The target is coenzyme PQQ synthesis protein D from Aliiglaciecola: MLDSNIKFKLSDNALFQKVVDETVILDSVTGQYYTLDPIGTEMVEALNAGKTVSQVVALIEQDYDANAENIQADLTELIDKMTGKGLLVEDV

The starting nanobody, numbered sequentially along its chain, is: QVQLQESGGGSVQAGGSLTLSCAASGYDLNIGYIGWFRQAPGKENEGVAAIYWFGGTTTYADSVKGRFTISRDNAKDTVYLRMNSLKPEDTAIYYCASDLFNAPLDTGYDYWGQGTQVTVSS

A model of the two together, with the target as the first chain:
């Protein structure tokens, strides 16, 4: 489980763009495309705006009918996947 | 951990209709899409339709647009694929799958059901 006070930001290699109903992230190094659903988009936007993990969980809980524990688990998985692909980095 | 269980497969005549169900459980939001994929004999696995778990946004493969409808039942944690105007080329094993960080119809989803057979006779 990630420390709830850690901050993350998009890697310089990740090109984030909203396209109609979905968000696309282009890895500018590999050329691979990825999409986010609307909740994932909101999570990444909040992280990249400087919110901590706990602050992002609170924002999503406010906007959606889901409990904080489930939101935190999904946010953690998303962060793990994106950092594993080099698209998200810790904001030091 | 997400578990997905398909049902509703079977045999039907060309031009007929069939509805598949995918019951989801054990998810911690799993904030991605639930998608239907299929693998026909001798063919690669392909995406058919996907629905965003919370918001209901849908995406369809071109080959099924206008004939298939994906939907979600809020009360039952179940996703449906209503298949109308079925053709013999729709014959395949249909899989339900979910993921939170991929293209909606990308076959790289992390969580998969066991599949249900759909056979369309001419």
């Amino acid at each position: 489980m990630l420390d709830s006070n850690i901050k993350f930001k998009l890697s310089d290699n990740a090109l984030f763009q909203k396209v109609v109903d979905e968000t696309v992230i282009l890895d500018s190094v590999t050329g691979q495309y990825y999409t986010l659903d609307p909740i994932g988009t909101e999570m990444v936007e909040a992280l990249n705006a400087g919110k901590t993990v706990s602050q992002v969980v609170a924002l999503i809980e406010q906007d959606y009918d889901a409990n904080a524990e489930n939101i935190q688990a999904d946010l953690t998985e998303l962060i793990d996947k994106m950092t594993g692909k080099g698209l998200l980095v810790e904001d030091v | 951990q997400v578990q997905l269980q398909e049902s509703g497969g079977g045999s039907v005549q060309a031009g007929g209709s069939l509805t598949l169900s995918c019951a989801a459980s054990g998810y911690d939001l799993n904030i991605g899409y639930i998608g239907w994929f299929r693998q026909a004999p001798g063919k690669e696995n392909e995406g058919v339709a996907a629905i965003y778990w919370f918001g209901g946004t849908t995406t369809y493969a071109d080959s099924v647009k206008g004939r298939f409808t994906i939907s979600r039942d809020n009360a039952k944690d179940t996703v449906y694929l209503r298949m109308n105007s079925l053709k013999p080329e729709d014959t395949a094993i249909y899989y339900c799958a979910s993921d939170l960080f991929n293209a909606p119809l990308d076959t790289g989803y992390d969580y998969w059901g066991q599949g249900t057979q759909v056979t369309v006779s001419s």

All structures and binding effects here are computed predictions, not measurements.

## Variant 1

Problem: Is Tyr52Trp + Leu100Tyr predicted to strengthen or weaken binding?

Solution: Predicted to weaken it relative to the reference, the best design so far (here, the starting nanobody). Binder Tyr52 originally rests against target Asp37 and Pro38, and binder Leu100 against target Glu77 and Leu78. Larger rings may fit poorly, but the variant cannot be placed reliably.

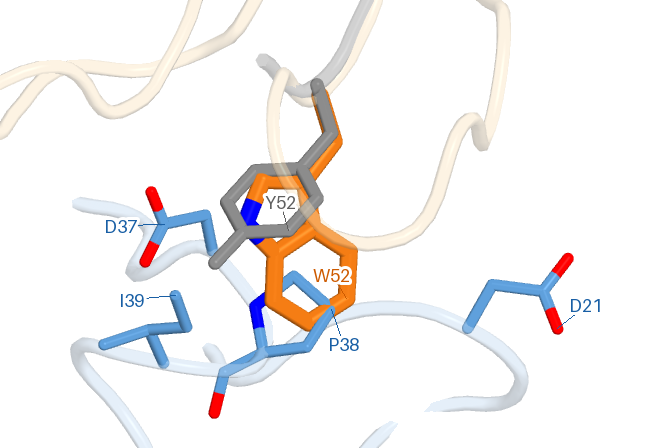
Tyr52Trp overlaid on the reference pose, with the old side chain gray, the new one orange and target residues, including Asp37 and Pro38, blue. The close-ups each come from a single predicted structure, whose polar contacts are dashed; some don't hold up in repeat predictions, and the text doesn't count them.

## Variant 2

Problem: Would Leu29Phe + Ala103Phe make the complex more or less stable?

Solution: Less stable, by prediction. Leu29 lies against target Ala66 and Ile71, while Ala103 only grazes target Thr35. Crowding is possible, though no trustworthy pose confirms it.

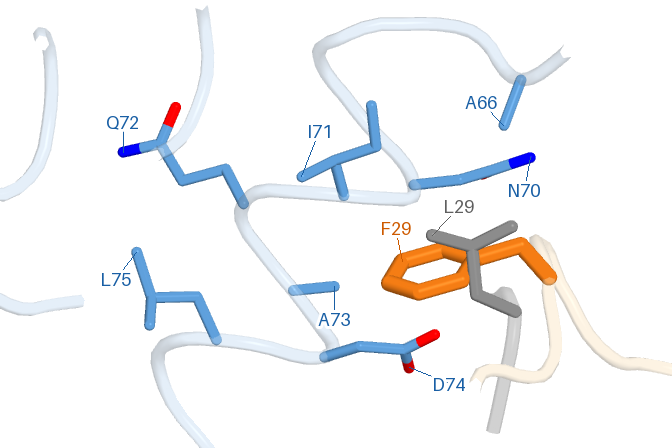
Leu29Phe overlaid on the reference pose, near target Ala66 and Ile71.

## Variant 3

Problem: Would you expect Tyr52Arg + Phe101Val to destabilise the complex?

Solution: Yes, it is likely destabilised. Phe101, in CDR3, covers a largely hydrophobic target patch including Ile25, Tyr34, Leu36, Leu78 and Met82. Valine may be too short, but the pose is uncertain and Tyr52 changes too.

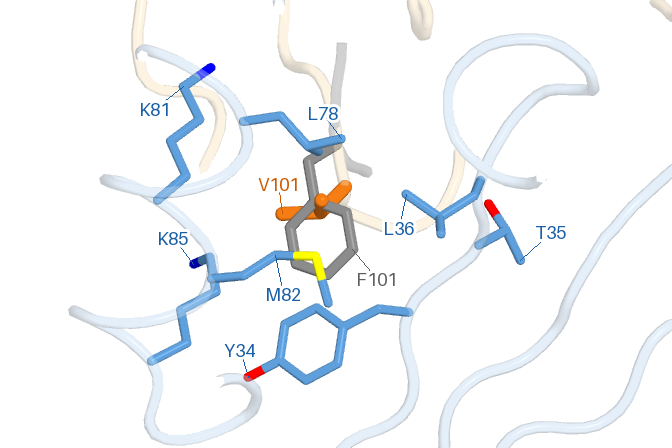
Phe101Val near target Tyr34, Leu36 and Met82.

## Variant 4

Problem: Does Tyr52Leu + Phe101Thr strengthen or weaken predicted binding?

Solution: It weakens predicted binding. Small, polar threonine seems a poor match for the greasy patch under Phe101, although the new contacts cannot be established.

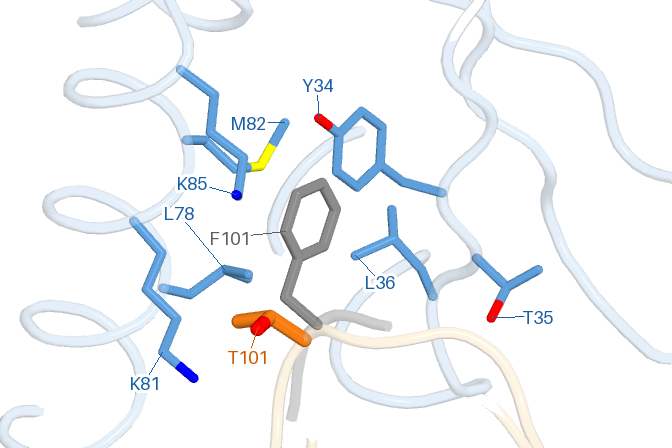
Phe101Thr overlaid on the reference pose, near target Tyr34 and Leu36.

## Variant 5

Problem: With Leu29Asn + Ile31Asn, would the complex be more or less stable?

Solution: Likely less stable. Both CDR1 side chains turn polar, and no dependable pose emerges. Ile31 only brushes target Asp37, so losing Leu29's hydrophobic contact may matter more.

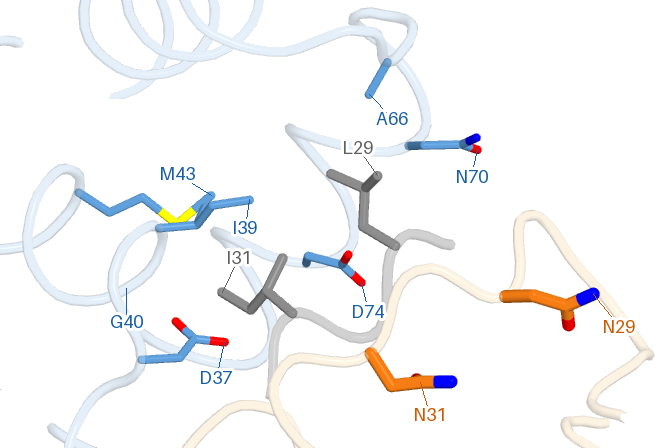
Leu29Asn + Ile31Asn overlaid on the reference pose, near target Asp37 and Ala66.

## Variant 6

Problem: Would you expect Leu100Arg + Phe101Leu to destabilise the complex?

Solution: No, it is likely stabilised greatly, and this becomes the reference. Where Leu100 lay beside target Glu77 and Leu78, Arg100 forms salt bridges with target Asp37 and Asp74, plus a backbone hydrogen bond to Asp37. Leu101 covers less than phenylalanine but retains target Tyr34, Leu36 and Lys85. Matching the acidic surface plausibly helps, though neither substitution is tested alone.

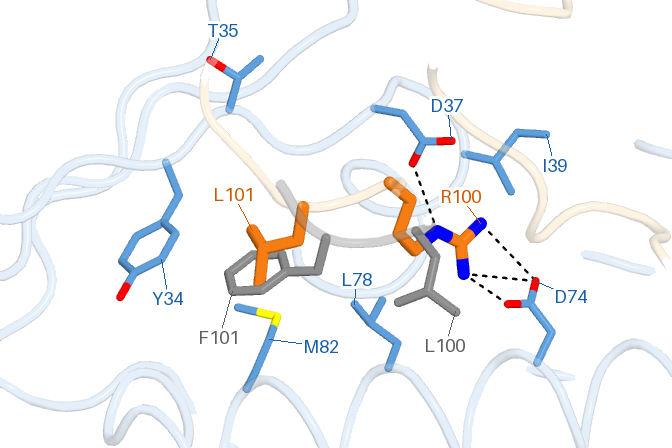
Leu100Arg + Phe101Leu near target Tyr34, Asp37 and Asp74.

## Variant 7

Problem: Is Tyr52Thr + Asn102Thr predicted to strengthen or weaken binding?

Solution: Predicted to weaken it sharply. Thr52 loses tyrosine's hold on target Asp37 and Pro38, whereas Thr102 preserves the backbone hydrogen bond to target Thr35. The missing ring is the likelier cause.

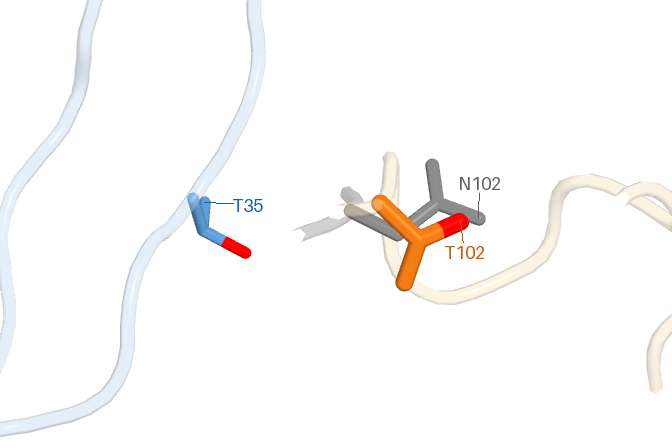
Asn102Thr beside target Thr35.

## Variant 8

Problem: Would Tyr52Arg + Gly108Ser make the complex more or less stable?

Solution: Much less stable, by prediction. Gly108 has no lasting target contact, which suggests a cost from removing Tyr52's ring from target Asp37 and Pro38. Without a reliable pose, altered CDR3 geometry remains possible too.

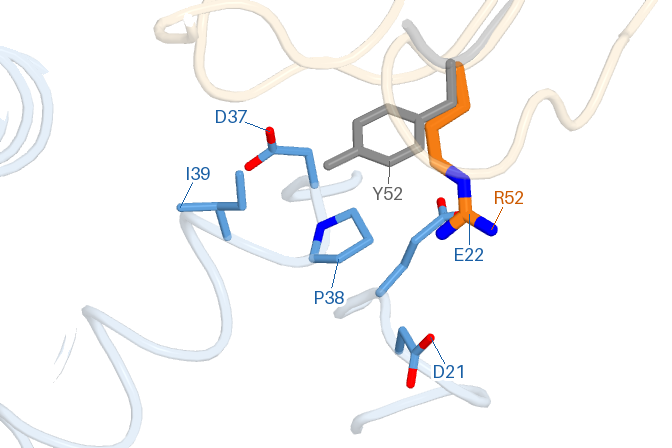
Tyr52Arg overlaid on the reference pose, near target Asp37 and Pro38.

## Variant 9

Problem: Would you expect Leu29Ile + Tyr111Phe to destabilise the complex?

Solution: No, stability likely stays about the same, and the reference stands. Position 29 shifts from target Ile39, Tyr64 and Ala66 to Asn70, Ile71 and Asp74. Phe111 lacks the hydroxyl for tyrosine's hydrogen bond to target Glu77. Gains and losses may cancel.

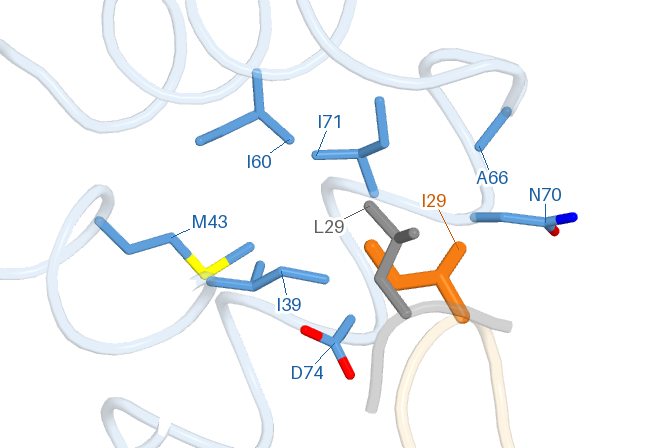
Leu29Ile near target Ile39, Ala66 and Ile71.

## Variant 10

Problem: Does Asp28Gly + Tyr52Leu strengthen or weaken predicted binding?

Solution: Predicted binding weakens. Glycine gives up Asp28's hydrogen bond to target Asn70, while Leu52 touches target Asp21 and Asp37 but leaves Pro38. Either loss could contribute.

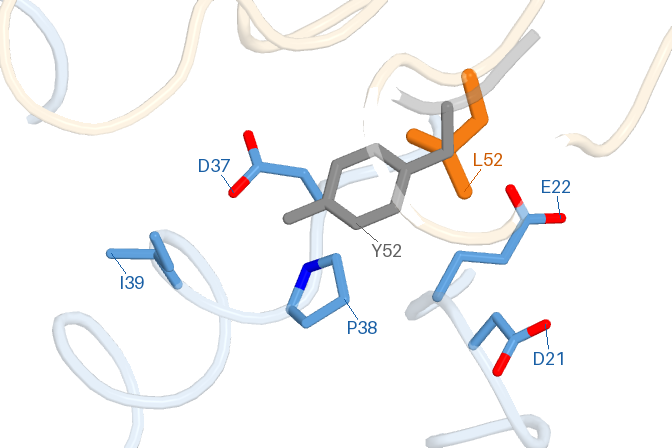
Tyr52Leu near target Asp21, Asp37 and Pro38.

## Variant 11

Problem: With Trp53Asn + Asp110Thr, would the complex be more or less stable?

Solution: Likely more stable, so both join the reference. Thr110 replaces a salt bridge to target Lys81 with a hydrogen bond and settles against target Glu77. Removing negative charge near that glutamate may help. Position 53 makes no persistent target contact either way, but could act indirectly.

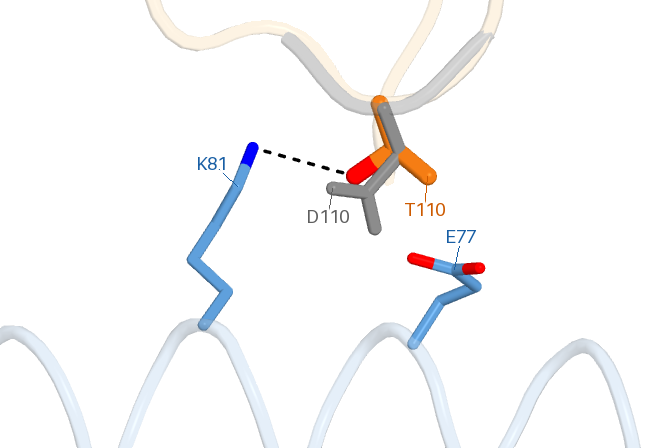
Asp110Thr near target Glu77 and Lys81, with the old binder overlaid on the new pose.

## Variant 12

Problem: Would you expect Leu29Val + Tyr111Phe to destabilise the complex?

Solution: Yes, likely severely. Leu29 now nestles among target Ile39, Ile60, Tyr64 and Ala66; valine, perhaps too short, loses them all. Binder Asp28 also loses its hydrogen bonds to the target, while position 111 stays peripheral.

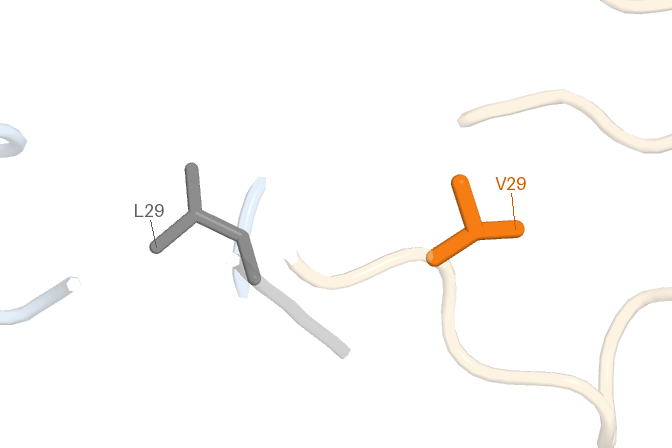
Leu29Val, with the old binder overlaid on the new pose and no target residue near enough to draw.

## Variant 13

Problem: Is Pro104His + Asp106Asn predicted to strengthen or weaken binding?

Solution: Neither; predicted binding stays about the same, and the reference is kept. Position 104 still only skims target Tyr33. Asp106's salt bridge to target Lys85 disappears, so it may be dispensable, or offset by binder Tyr27's new hydrogen bond to target Asp74.

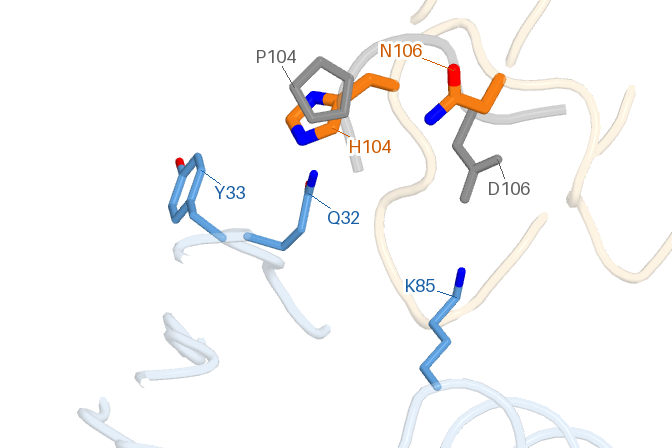
Pro104His + Asp106Asn near target Gln32, Tyr33 and Lys85.

## Variant 14

Problem: Would Ile31Asn + Tyr33Asn make the complex more or less stable?

Solution: Far less stable, by prediction. Binder Asn33 keeps tyrosine's hydrogen bond to target Thr35 but loses the one to Glu22, along with contact with Leu36. Position 31 stays marginal, suggesting that tyrosine's reach matters.

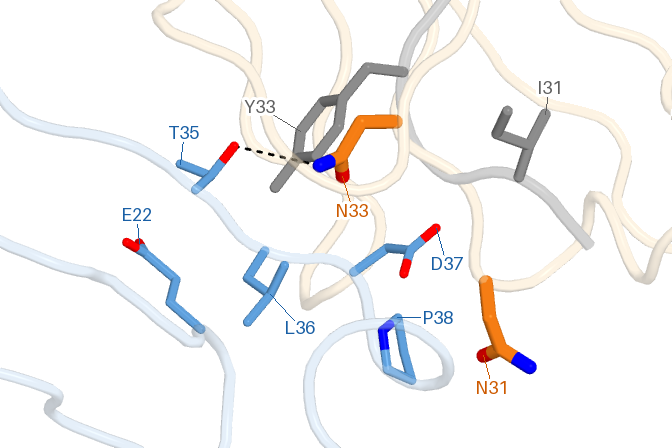
Ile31Asn + Tyr33Asn near target Glu22, Thr35 and Asp37.

## Variant 15

Problem: Would you expect Asn30Ile + Leu101Thr to destabilise the complex?

Solution: Yes, a large loss is predicted. Asn30 hardly meets the target, whereas Leu101 sits against target Tyr34 and Leu36. Threonine probably covers these poorly, though the pose is unresolved.

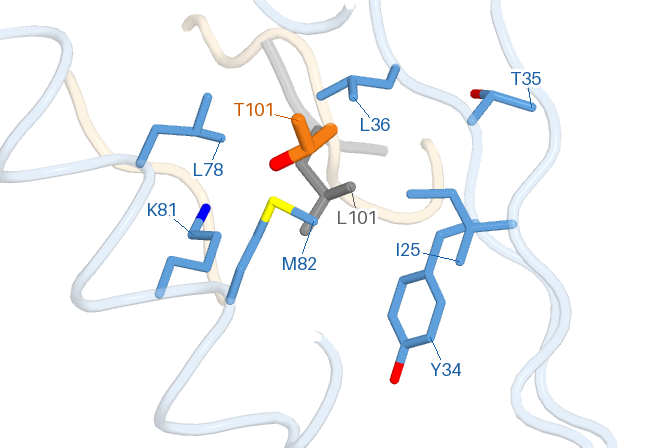
Leu101Thr overlaid on the reference pose, near target Tyr34 and Leu36.

## Variant 16

Problem: Does Asp99Asn + Leu101Glu strengthen or weaken predicted binding?

Solution: Predicted binding weakens greatly. Asn99 lacks the charge for aspartate's salt bridge to target Lys81, and Glu101 brings charge to a largely hydrophobic patch. Both could hurt, but the variant's placement is uncertain.

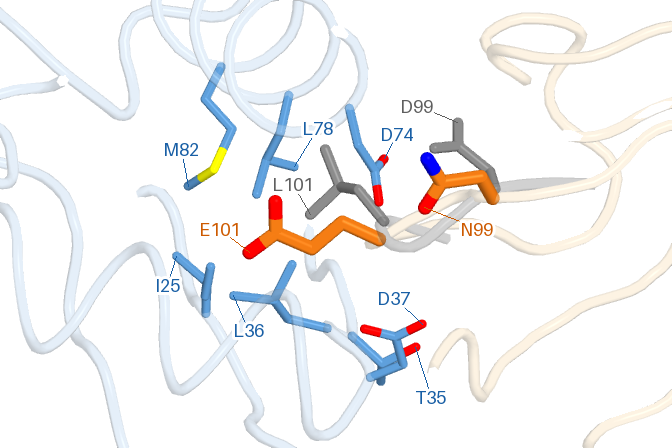
Asp99Asn + Leu101Glu overlaid on the reference pose, near target Leu36 and Leu78.

## Variant 17

Problem: With Leu29Gln + Phe54Leu, would the complex be more or less stable?

Solution: Likely less stable. Polar Gln29 abandons leucine's site around target Ile39 and Tyr64. Leu54 keeps contact with target Pro38 and adds a backbone hydrogen bond to Glu22, apparently without compensating.

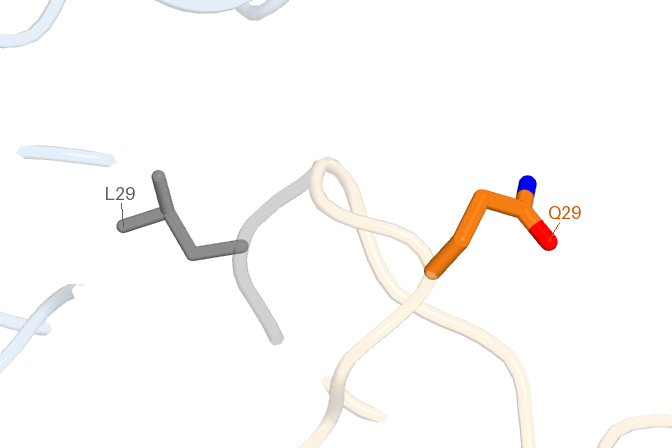
Leu29Gln, with the old binder overlaid on the new pose and no target residue within drawing range.

## Variant 18

Problem: Would you expect Asp28Glu + Leu29Asn to destabilise the complex?

Solution: Yes, likely by a wide margin. Glu28 loses aspartate's hydrogen bonds to target Asn70 and the Asn67 backbone, and Asn29 leaves leucine's hydrophobic site. This stretch of CDR1 seems to lose its anchor.

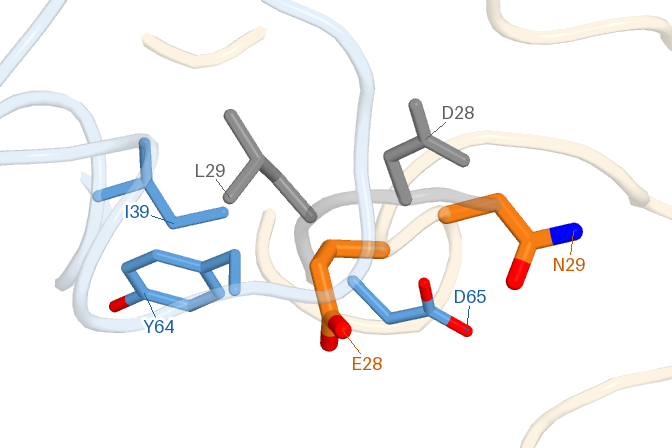
Asp28Glu + Leu29Asn near target Ile39, Tyr64 and Asp65, with the old binder overlaid on the new pose.

## Variant 19

Problem: Is Asp28Met + Ala103Arg predicted to strengthen or weaken binding?

Solution: Predicted to weaken it greatly. Met28 trades aspartate's hydrogen bonds for contact with target Ile39, possibly displacing binder Leu29, which loses target Ile39, Tyr64 and Ala66. Arg103 exchanges alanine's contact with target Tyr34 for a hydrogen bond to Gln32.

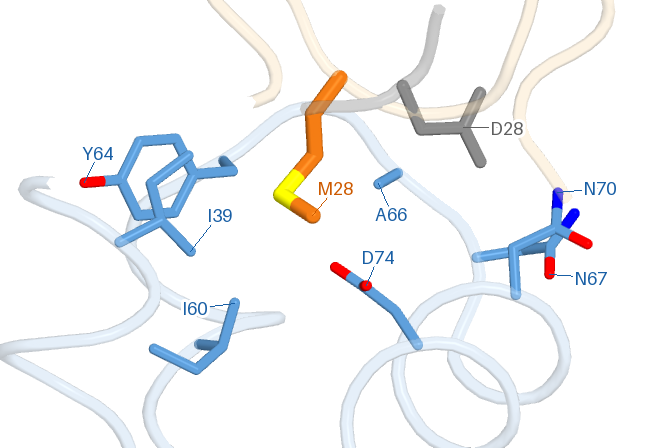
Asp28Met near target Ile39, Asn67 and Asn70.

## What the target wants

The best design carries Trp53Asn + Leu100Arg + Phe101Leu + Asp110Thr: QVQLQESGGGSVQAGGSLTLSCAASGYDLNIGYIGWFRQAPGKENEGVAAIYNFGGTTTYADSVKGRFTISRDNAKDTVYLRMNSLKPEDTAIYYCASDRLNAPLDTGYTYWGQGTQVTVSS

It is predicted to bind far better than the start, with moderate confidence in the modelled interface.

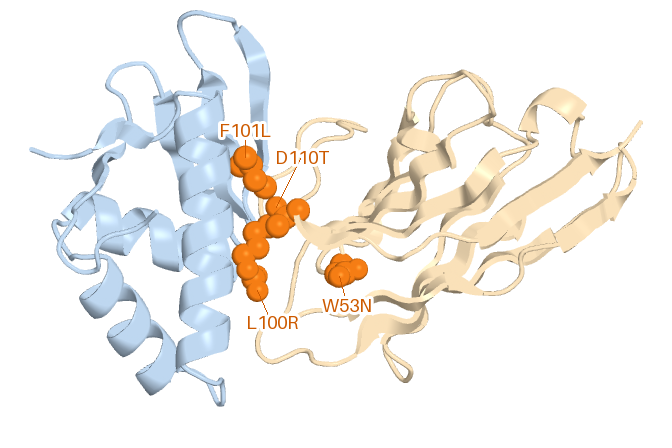
The final complex, with the target pale blue, the binder pale orange and substituted side chains as orange spheres.

In the binder's CDR3, the predictions favor arginine at 100 to pair with target Asp37 and Asp74, alongside leucine at 101 against target Tyr34 and Leu36. They also favor keeping Asp99 for target Lys81, with neutral, polar Thr110 beside target Glu77.

In CDR1, they favor hydrogen-bonding Asp28, an aliphatic side chain of leucine's size at 29, and Tyr33 reaching target Glu22 and Thr35. In CDR2, they favor keeping Tyr52 against target Asp37.

Because substitutions come in pairs, these preferences are inferences. With that caveat, the predictions argue against replacing binder Asp28, Tyr33 or Tyr52, and against small or polar side chains at binder positions 29 and 101.